Substitutions in a minibinder designed against methanogen marker protein 4

The target is methanogen marker protein 4 from Methanobacteriales, or possibly one domain of it.

Target sequence: MIRIVAGLGENENIIKASNELNEIDDLEISLVKTEDELIEAFKNQEIDAVIRGSLKASKVIKAIKEFKSDKTINRTTYINTEDEKGFSSNYEFLLAPVGIDEGKNIEEKVTLAIQAANFIQYLGKKPKIAVLAEGRKDDLGRSERIDESLISSDKLTNRLIETFKELDNFDNDSDEISKNYSIKNYYILLEQAIEDGYNIILANDGIFGNIMFRTLVLLDKWPSYGAVTLGIDEIFIDTSRDQTVEGYVRSLKLAYRLAKLRE

Starting binder sequence: MRFRLPWNDFMRLLGMVYDSMVRFKERQLGRRLTDEERDEWAYRLILFQYRRDYGPDEDDLSDEEIRELARRMRRLLR

In silico complex, binder last:
């Protein structure tokens, strides 16, 4: 029996979403009405996954960080189009950073990339990391922000290749990306990266990532499964308080999938 | 209300995401978008991002002013 706890705040769409999944024989979804109950569920080893649902974020996120204070925690948006009509392919990827104050530090981005790669491997997939810049490769010299992004994206790409080489014991005869990963600077070519099957999209910083998130998810309605929490063993998915029934169904399905993989 | 970035940087970032969105839509449709369709998506993107960054007190730009910003975004990238 997989046990999922979800937060029920003012937006009751999580109730309908929970009911849509009641046909799954080995899934039990429980709704809690307070942040304290949700926090207790996160700490409870009998609970396989927690979704914030429509409860308020600040108290819950603070409590998680305090409980897991020995860990570096990152959150990433998970997008998967496999169940949606109107896409030319099934796209699956993590998009990060999307918080406007995130992504200003190369060490933070390296940690995020490692955690994202571990998540993709946990899903049984080859990590393919696309680093983005804020200009084309031949835009160097056009503006200070473009130049900084080109330099930082190349530096990050080289740093990730070195780091993953050390982690994976690459072929000693080559500096090439191992068969277990792909890492490439796609510059501004977000569409090409996703079409090439890259499943970890690293924005230059959270400002650019936020613009991409708002455009794809909020404006163009791409299927987001919520913000997956990385760097901890517990399964926690953060969700908007204003999410649709379909959006909460996606988050519950992802939580169930992640819990099943852990069995 | 203020941009979080210098205006040219903000418009360039919007334009890059716009170009990617157009490419996805052309793949979905199996054809190129017309200039009118491209103008409409640029307008929707600028309006959406403008509304989110400036809020109701900054909503006094007309539809035509927003469309001019969208046209400028498209020109700035080229």

All structures and binding effects described here are computed rather than measured, and may be mistaken.

The first variant is Asp9→Arg + Ser20→Leu, in the binder's first helix, where Asp9 lies against target Arg145 and Ser20 against target Leu190. It scores far below the starting sequence, which remains the parent. No reliable binding arrangement emerges. Arg9 may repel Arg145, or leucine may be too bulky at position 20, but the two effects cannot be separated.

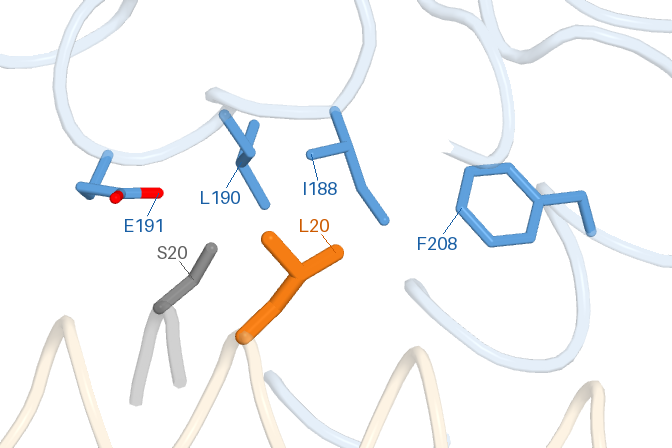
Ser20→Leu near target Ile188, Leu190, Glu191 and Phe208, with the old side chain in gray, the new one in orange and target residues in blue. In every panel, a dashed line is a polar contact in that particular model; the text counts only contacts that most of the models share.

Asp9→Glu + Ser20→Ala alters the same binder positions, facing target Arg145 and Leu190. The pair is predicted to be tolerated, without a gain, and is not retained. Both contacts persist, probably because position 9 stays acidic and position 20 stays small.

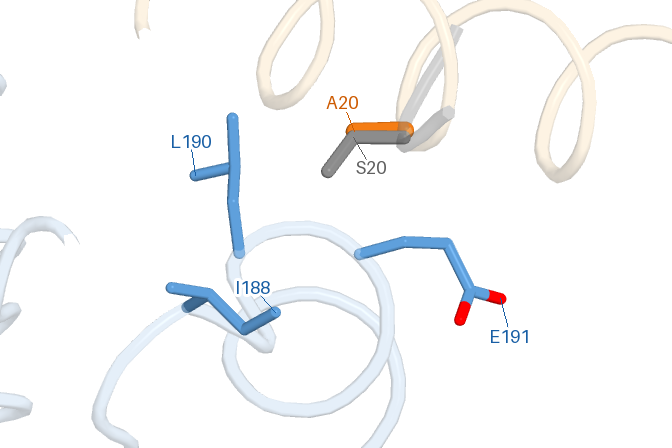
Ser20→Ala beside target Ile188, Leu190 and Glu191.

Arg4→Glu + Phe48→Tyr changes a binder loop residue with no lasting target contact and a second-helix residue that rests on target Arg214, Leu218 and Leu219. The calculation disfavors this variant. Glu4 also stays clear of the target, while Tyr48 keeps only the Leu218 contact. A hydroxyl may suit this largely nonpolar patch poorly, although the charge reversal at position 4 could contribute.

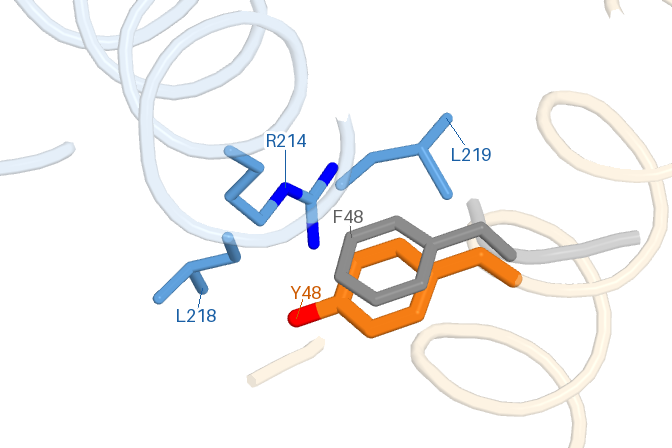
Phe48→Tyr with target Arg214, Leu218 and Leu219.

Trp41→Tyr replaces a residue in the binder's second helix that only grazes target Asp220. It is predicted to stabilize the complex, and the variant becomes the parent sequence. Tyr41 packs against target Leu219 and Asp220 and forms a hydrogen bond with the latter, while binder Met21 gains contact with target Thr215 and Leu216. Tyrosine appears to suit a site where a nonpolar side chain adjoins an acidic one, offering a ring to the first and a hydroxyl to the second.

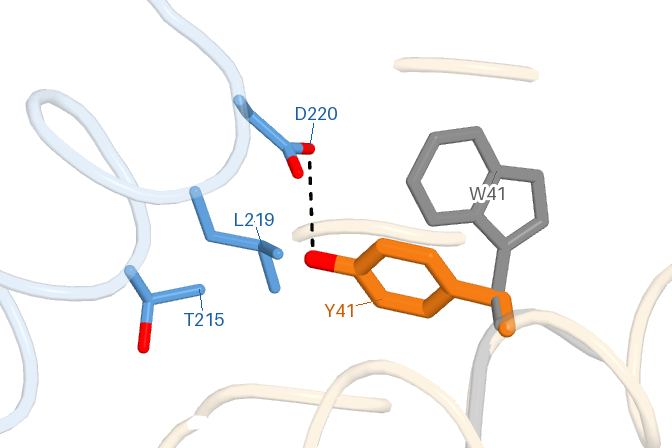
Trp41→Tyr with target Thr215, Leu219 and Asp220.

In Leu5→Phe + Phe24→Asn, the original loop leucine touches target Ile207, and the first-helix phenylalanine sits among target Tyr91, Glu191, Ile194 and Trp222. The variant is predicted to be highly damaging and is discarded. It cannot be placed on the target with confidence. Exchanging a well-packed ring for a small polar group is a plausible cause, but Phe5 may share responsibility.

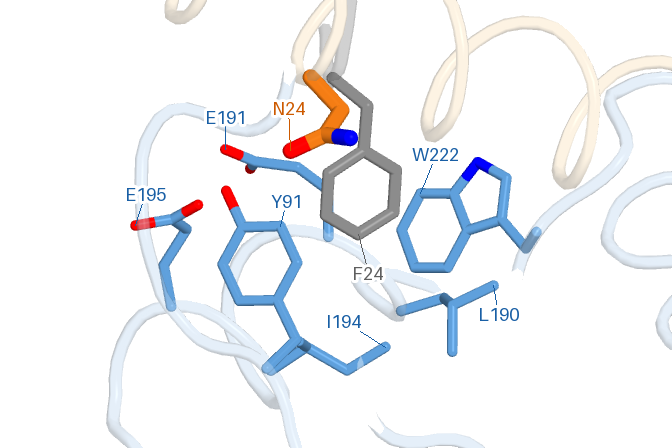
Phe24→Asn, with the variant overlaid on the parent's pose, near target Tyr91, Leu190, Glu191, Ile194, Glu195 and Trp222.

Arg27→Lys changes a first-helix residue that forms salt bridges with target Glu191 and Glu195. The variant scores level with the parent sequence, which is kept. Lys27 touches both glutamates but bridges only to Glu191, suggesting that either positive side chain is adequate beside this acidic patch.

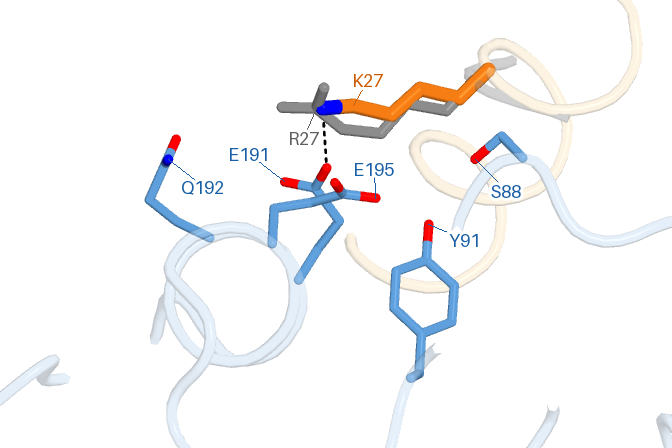
Arg27→Lys with target Ser88, Tyr91, Glu191, Gln192 and Glu195.

Leu5→Phe + Gln49→Leu combines the loop substitution beside target Ile207 with one in the second helix. There, Gln49 forms hydrogen bonds with target Arg214, Thr215 and the backbone of Ile211. The pair is predicted to destabilize the complex severely and is not adopted. Leu49 still lies against Arg214, but its side chain cannot form hydrogen bonds. Phe5 keeps the Ile207 contact, while nearby binder Phe3 loses target Ile100, Asn210 and Arg214. Both the missing polar bonds and a disturbed loop could account for the result.

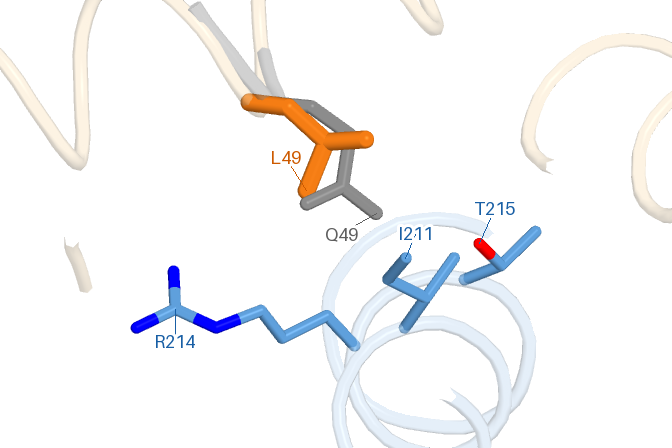
Gln49→Leu with target Ile211, Arg214 and Thr215.

Arg52→Tyr + Asp53→Trp replaces neighbors in the binder's second helix that both face target Arg214, Arg52 bringing a like charge close and Asp53 forming a salt bridge. The calculation favors this variant, which becomes the parent sequence and carries Tyr41 forward. Tyr52 packs on Arg214 without the repulsion, and Trp53 spreads across target Ile100, Ile207, Asn210 and Ile211, as binder Phe3 gives up contact with Asn210, Ile211 and Arg214. Covering the isoleucines and relieving the charge conflict probably outweigh the lost salt bridge, although neither substitution is tested alone.

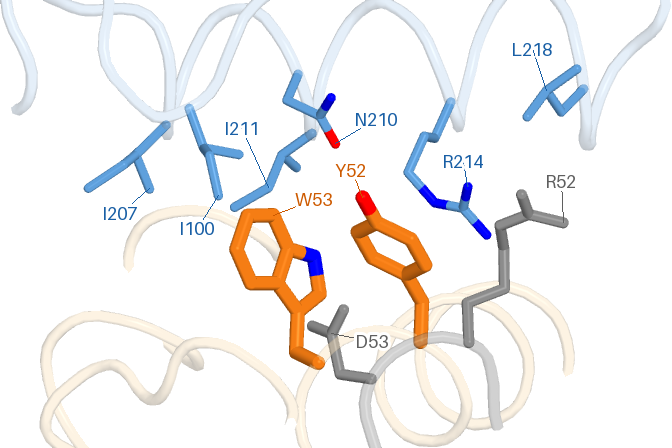
Arg52→Tyr + Asp53→Trp with target Ile100, Ile207, Asn210, Ile211, Arg214 and Leu218.

Leu77→Met lies in the binder's third helix, where the leucine has no consistent target contact. The substitution is predicted to be neutral and is not kept. Met77 likewise stays off the interface, which probably explains the lack of effect.

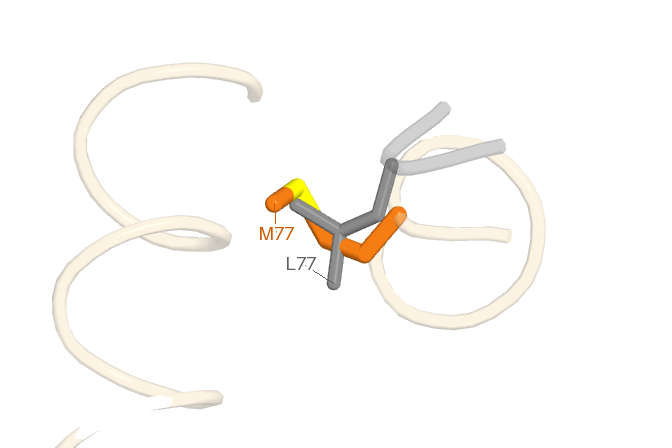
Leu77→Met, with no target residue near enough to be shown.

Leu45→Phe enlarges a second-helix residue that packs against target Thr215 and Leu219. It scores below the parent sequence and is dropped. Phe45 touches the same residues, but the first helix rearranges its contacts: binder Met16 loses target Glu134 and Phe208, and binder Ser20 loses target Leu190, while binder Leu14 and Val17 gain target Ile211. The rigid ring may fit the space less well, though the contacts alone do not establish this.

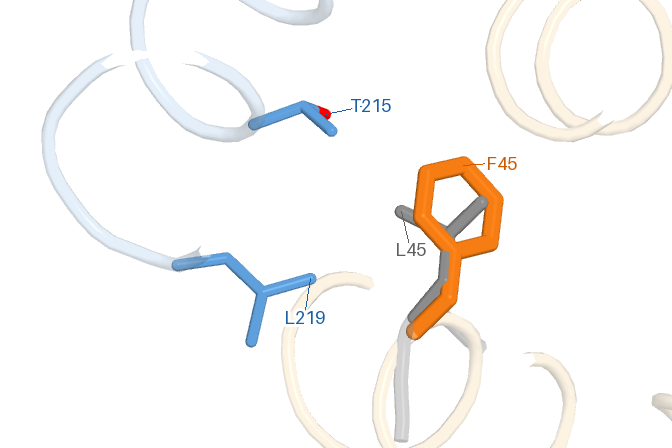
Leu45→Phe against target Thr215 and Leu219.

Gln49→Ile replaces the binder glutamine that, in the current parent, forms hydrogen bonds with target Thr215 and the Ile211 backbone. The substitution is predicted to be damaging, and Gln49 stays. Ile49 makes only marginal contact with target Arg214 and Thr215. Together with the earlier leucine variant, this single substitution suggests that the position needs the reach and hydrogen bonding of the glutamine amide.

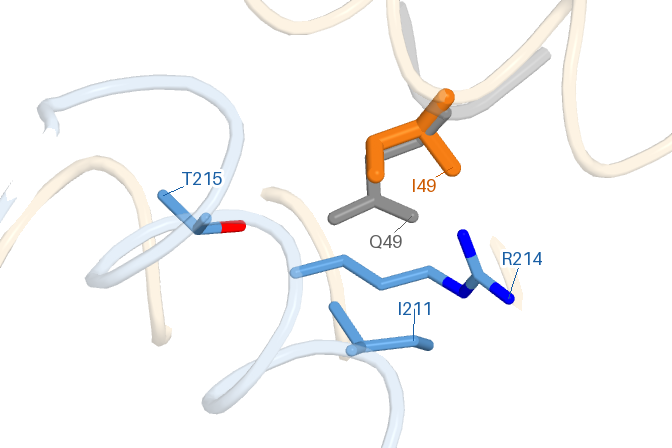
Gln49→Ile with target Ile211, Arg214 and Thr215.

Phe24→Glu + Arg27→Thr replaces the first-helix ring packed among target Tyr91, Glu191, Ile194 and Trp222, along with the arginine paired with target Glu191 and Glu195. The variant is disfavored by the calculation and set aside. The binder adopts a different pose, in which Glu24 touches target Ile100 and forms a salt bridge with target Arg214, while Thr27 has no stable partner. Losing both the ring and the positive charge, and adding an acid near the glutamates, probably undermines the original arrangement.

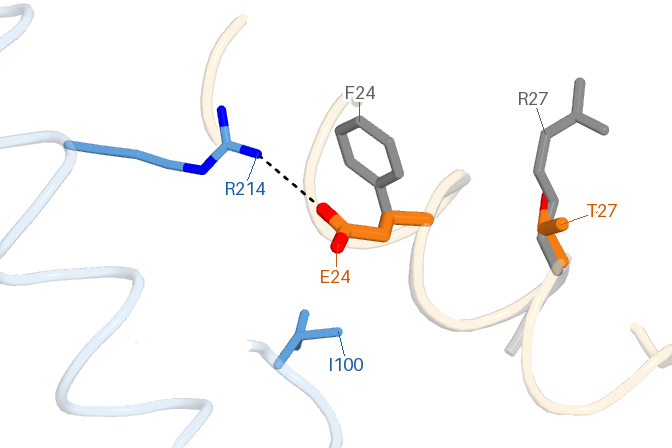
Phe24→Glu + Arg27→Thr near target Ile100 and Arg214, with the parent binder overlaid on the new pose.

Leu45→Met + Phe48→Val changes second-helix residues that both touch target Leu219, with Leu45 also meeting Thr215 and Phe48 meeting Arg214 and Leu218. The pair scores about the same as the parent sequence and is not carried forward. Met45 preserves the leucine's contacts. Val48 loses Leu218 but keeps Leu219, and a backbone hydrogen bond links it to Arg214. A ring at position 48 therefore seems dispensable, at least alongside Met45. Binder Met16 and Ser20 lose the same contacts as with Phe45, so those losses are unlikely to explain that earlier result by themselves.

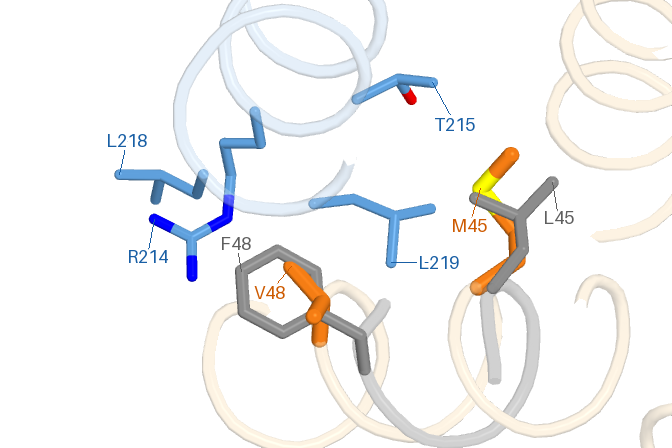
Leu45→Met + Phe48→Val with target Arg214, Thr215, Leu218 and Leu219.

Met16→Glu + Tyr52→Arg replaces a first-helix methionine lying on target Glu134, Ile188 and Phe208, and restores the original residue opposite target Arg214. The variant is predicted to be tolerated with no advantage, so the parent sequence stands. Glu16 keeps Ile188 and forms a salt bridge with target Arg136, but also approaches the like-charged Asp139. Arg52 again sits close to Arg214. The result hints that Trp53 supplies much of the earlier gain, although Glu16 could be offsetting a cost of Arg52.

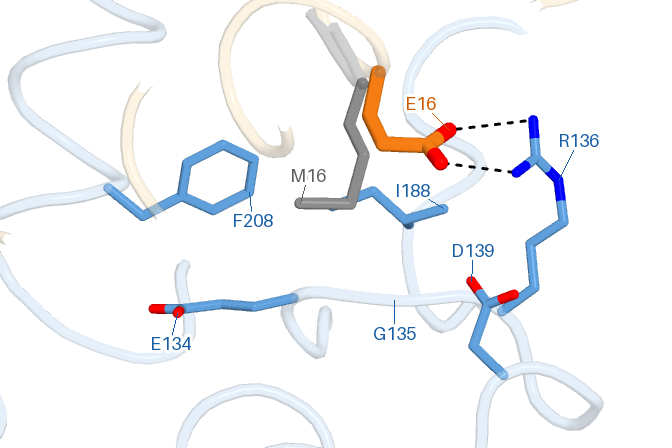
Met16→Glu with target Glu134, Gly135, Arg136, Asp139, Ile188 and Phe208.

The best design overall carries Trp41→Tyr + Arg52→Tyr + Asp53→Trp. It scores far above the starting sequence, and its interface is predicted with confidence.

Final binder sequence: MRFRLPWNDFMRLLGMVYDSMVRFKERQLGRRLTDEERDEYAYRLILFQYRYWYGPDEDDLSDEEIRELARRMRRLLR

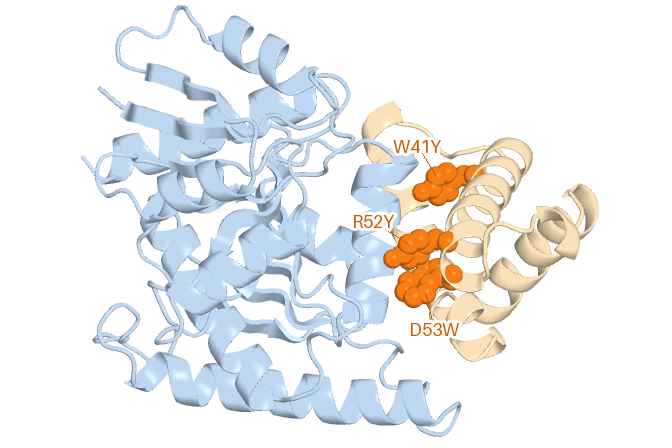
The final complex, with the target in pale blue, the binder in pale orange and the side chains that differ from the start as orange spheres.

The predictions favor a binder that covers the target's nonpolar surface from Ile207 to Leu219 and satisfies the polar groups along it. In the binder's second helix, this means tyrosine at 41 for target Leu219 and Asp220, glutamine at 49 for target Thr215 and the Ile211 backbone, and tryptophan at 53, introduced with Tyr52, for the target's isoleucine patch. Leucine or methionine suits position 45, and a nonpolar residue suits 48. In the first helix, the preferred pattern is an acid at 9 near target Arg145, a small residue at 20, phenylalanine at 24 against target Tyr91, Ile194 and Trp222, and a positive charge at 27 beside target Glu191 and Glu195. Binder Leu13, Val17 and Met21 also pack into the interface but are not varied.

The calculations argue most directly against phenylalanine at binder position 45 and isoleucine at 49. Arg9, Leu20, Phe5, Glu4, Tyr48, Leu49, Thr27 and polar replacements for Phe24 also appear in disfavored variants, but only in pairs, so their individual costs remain uncertain.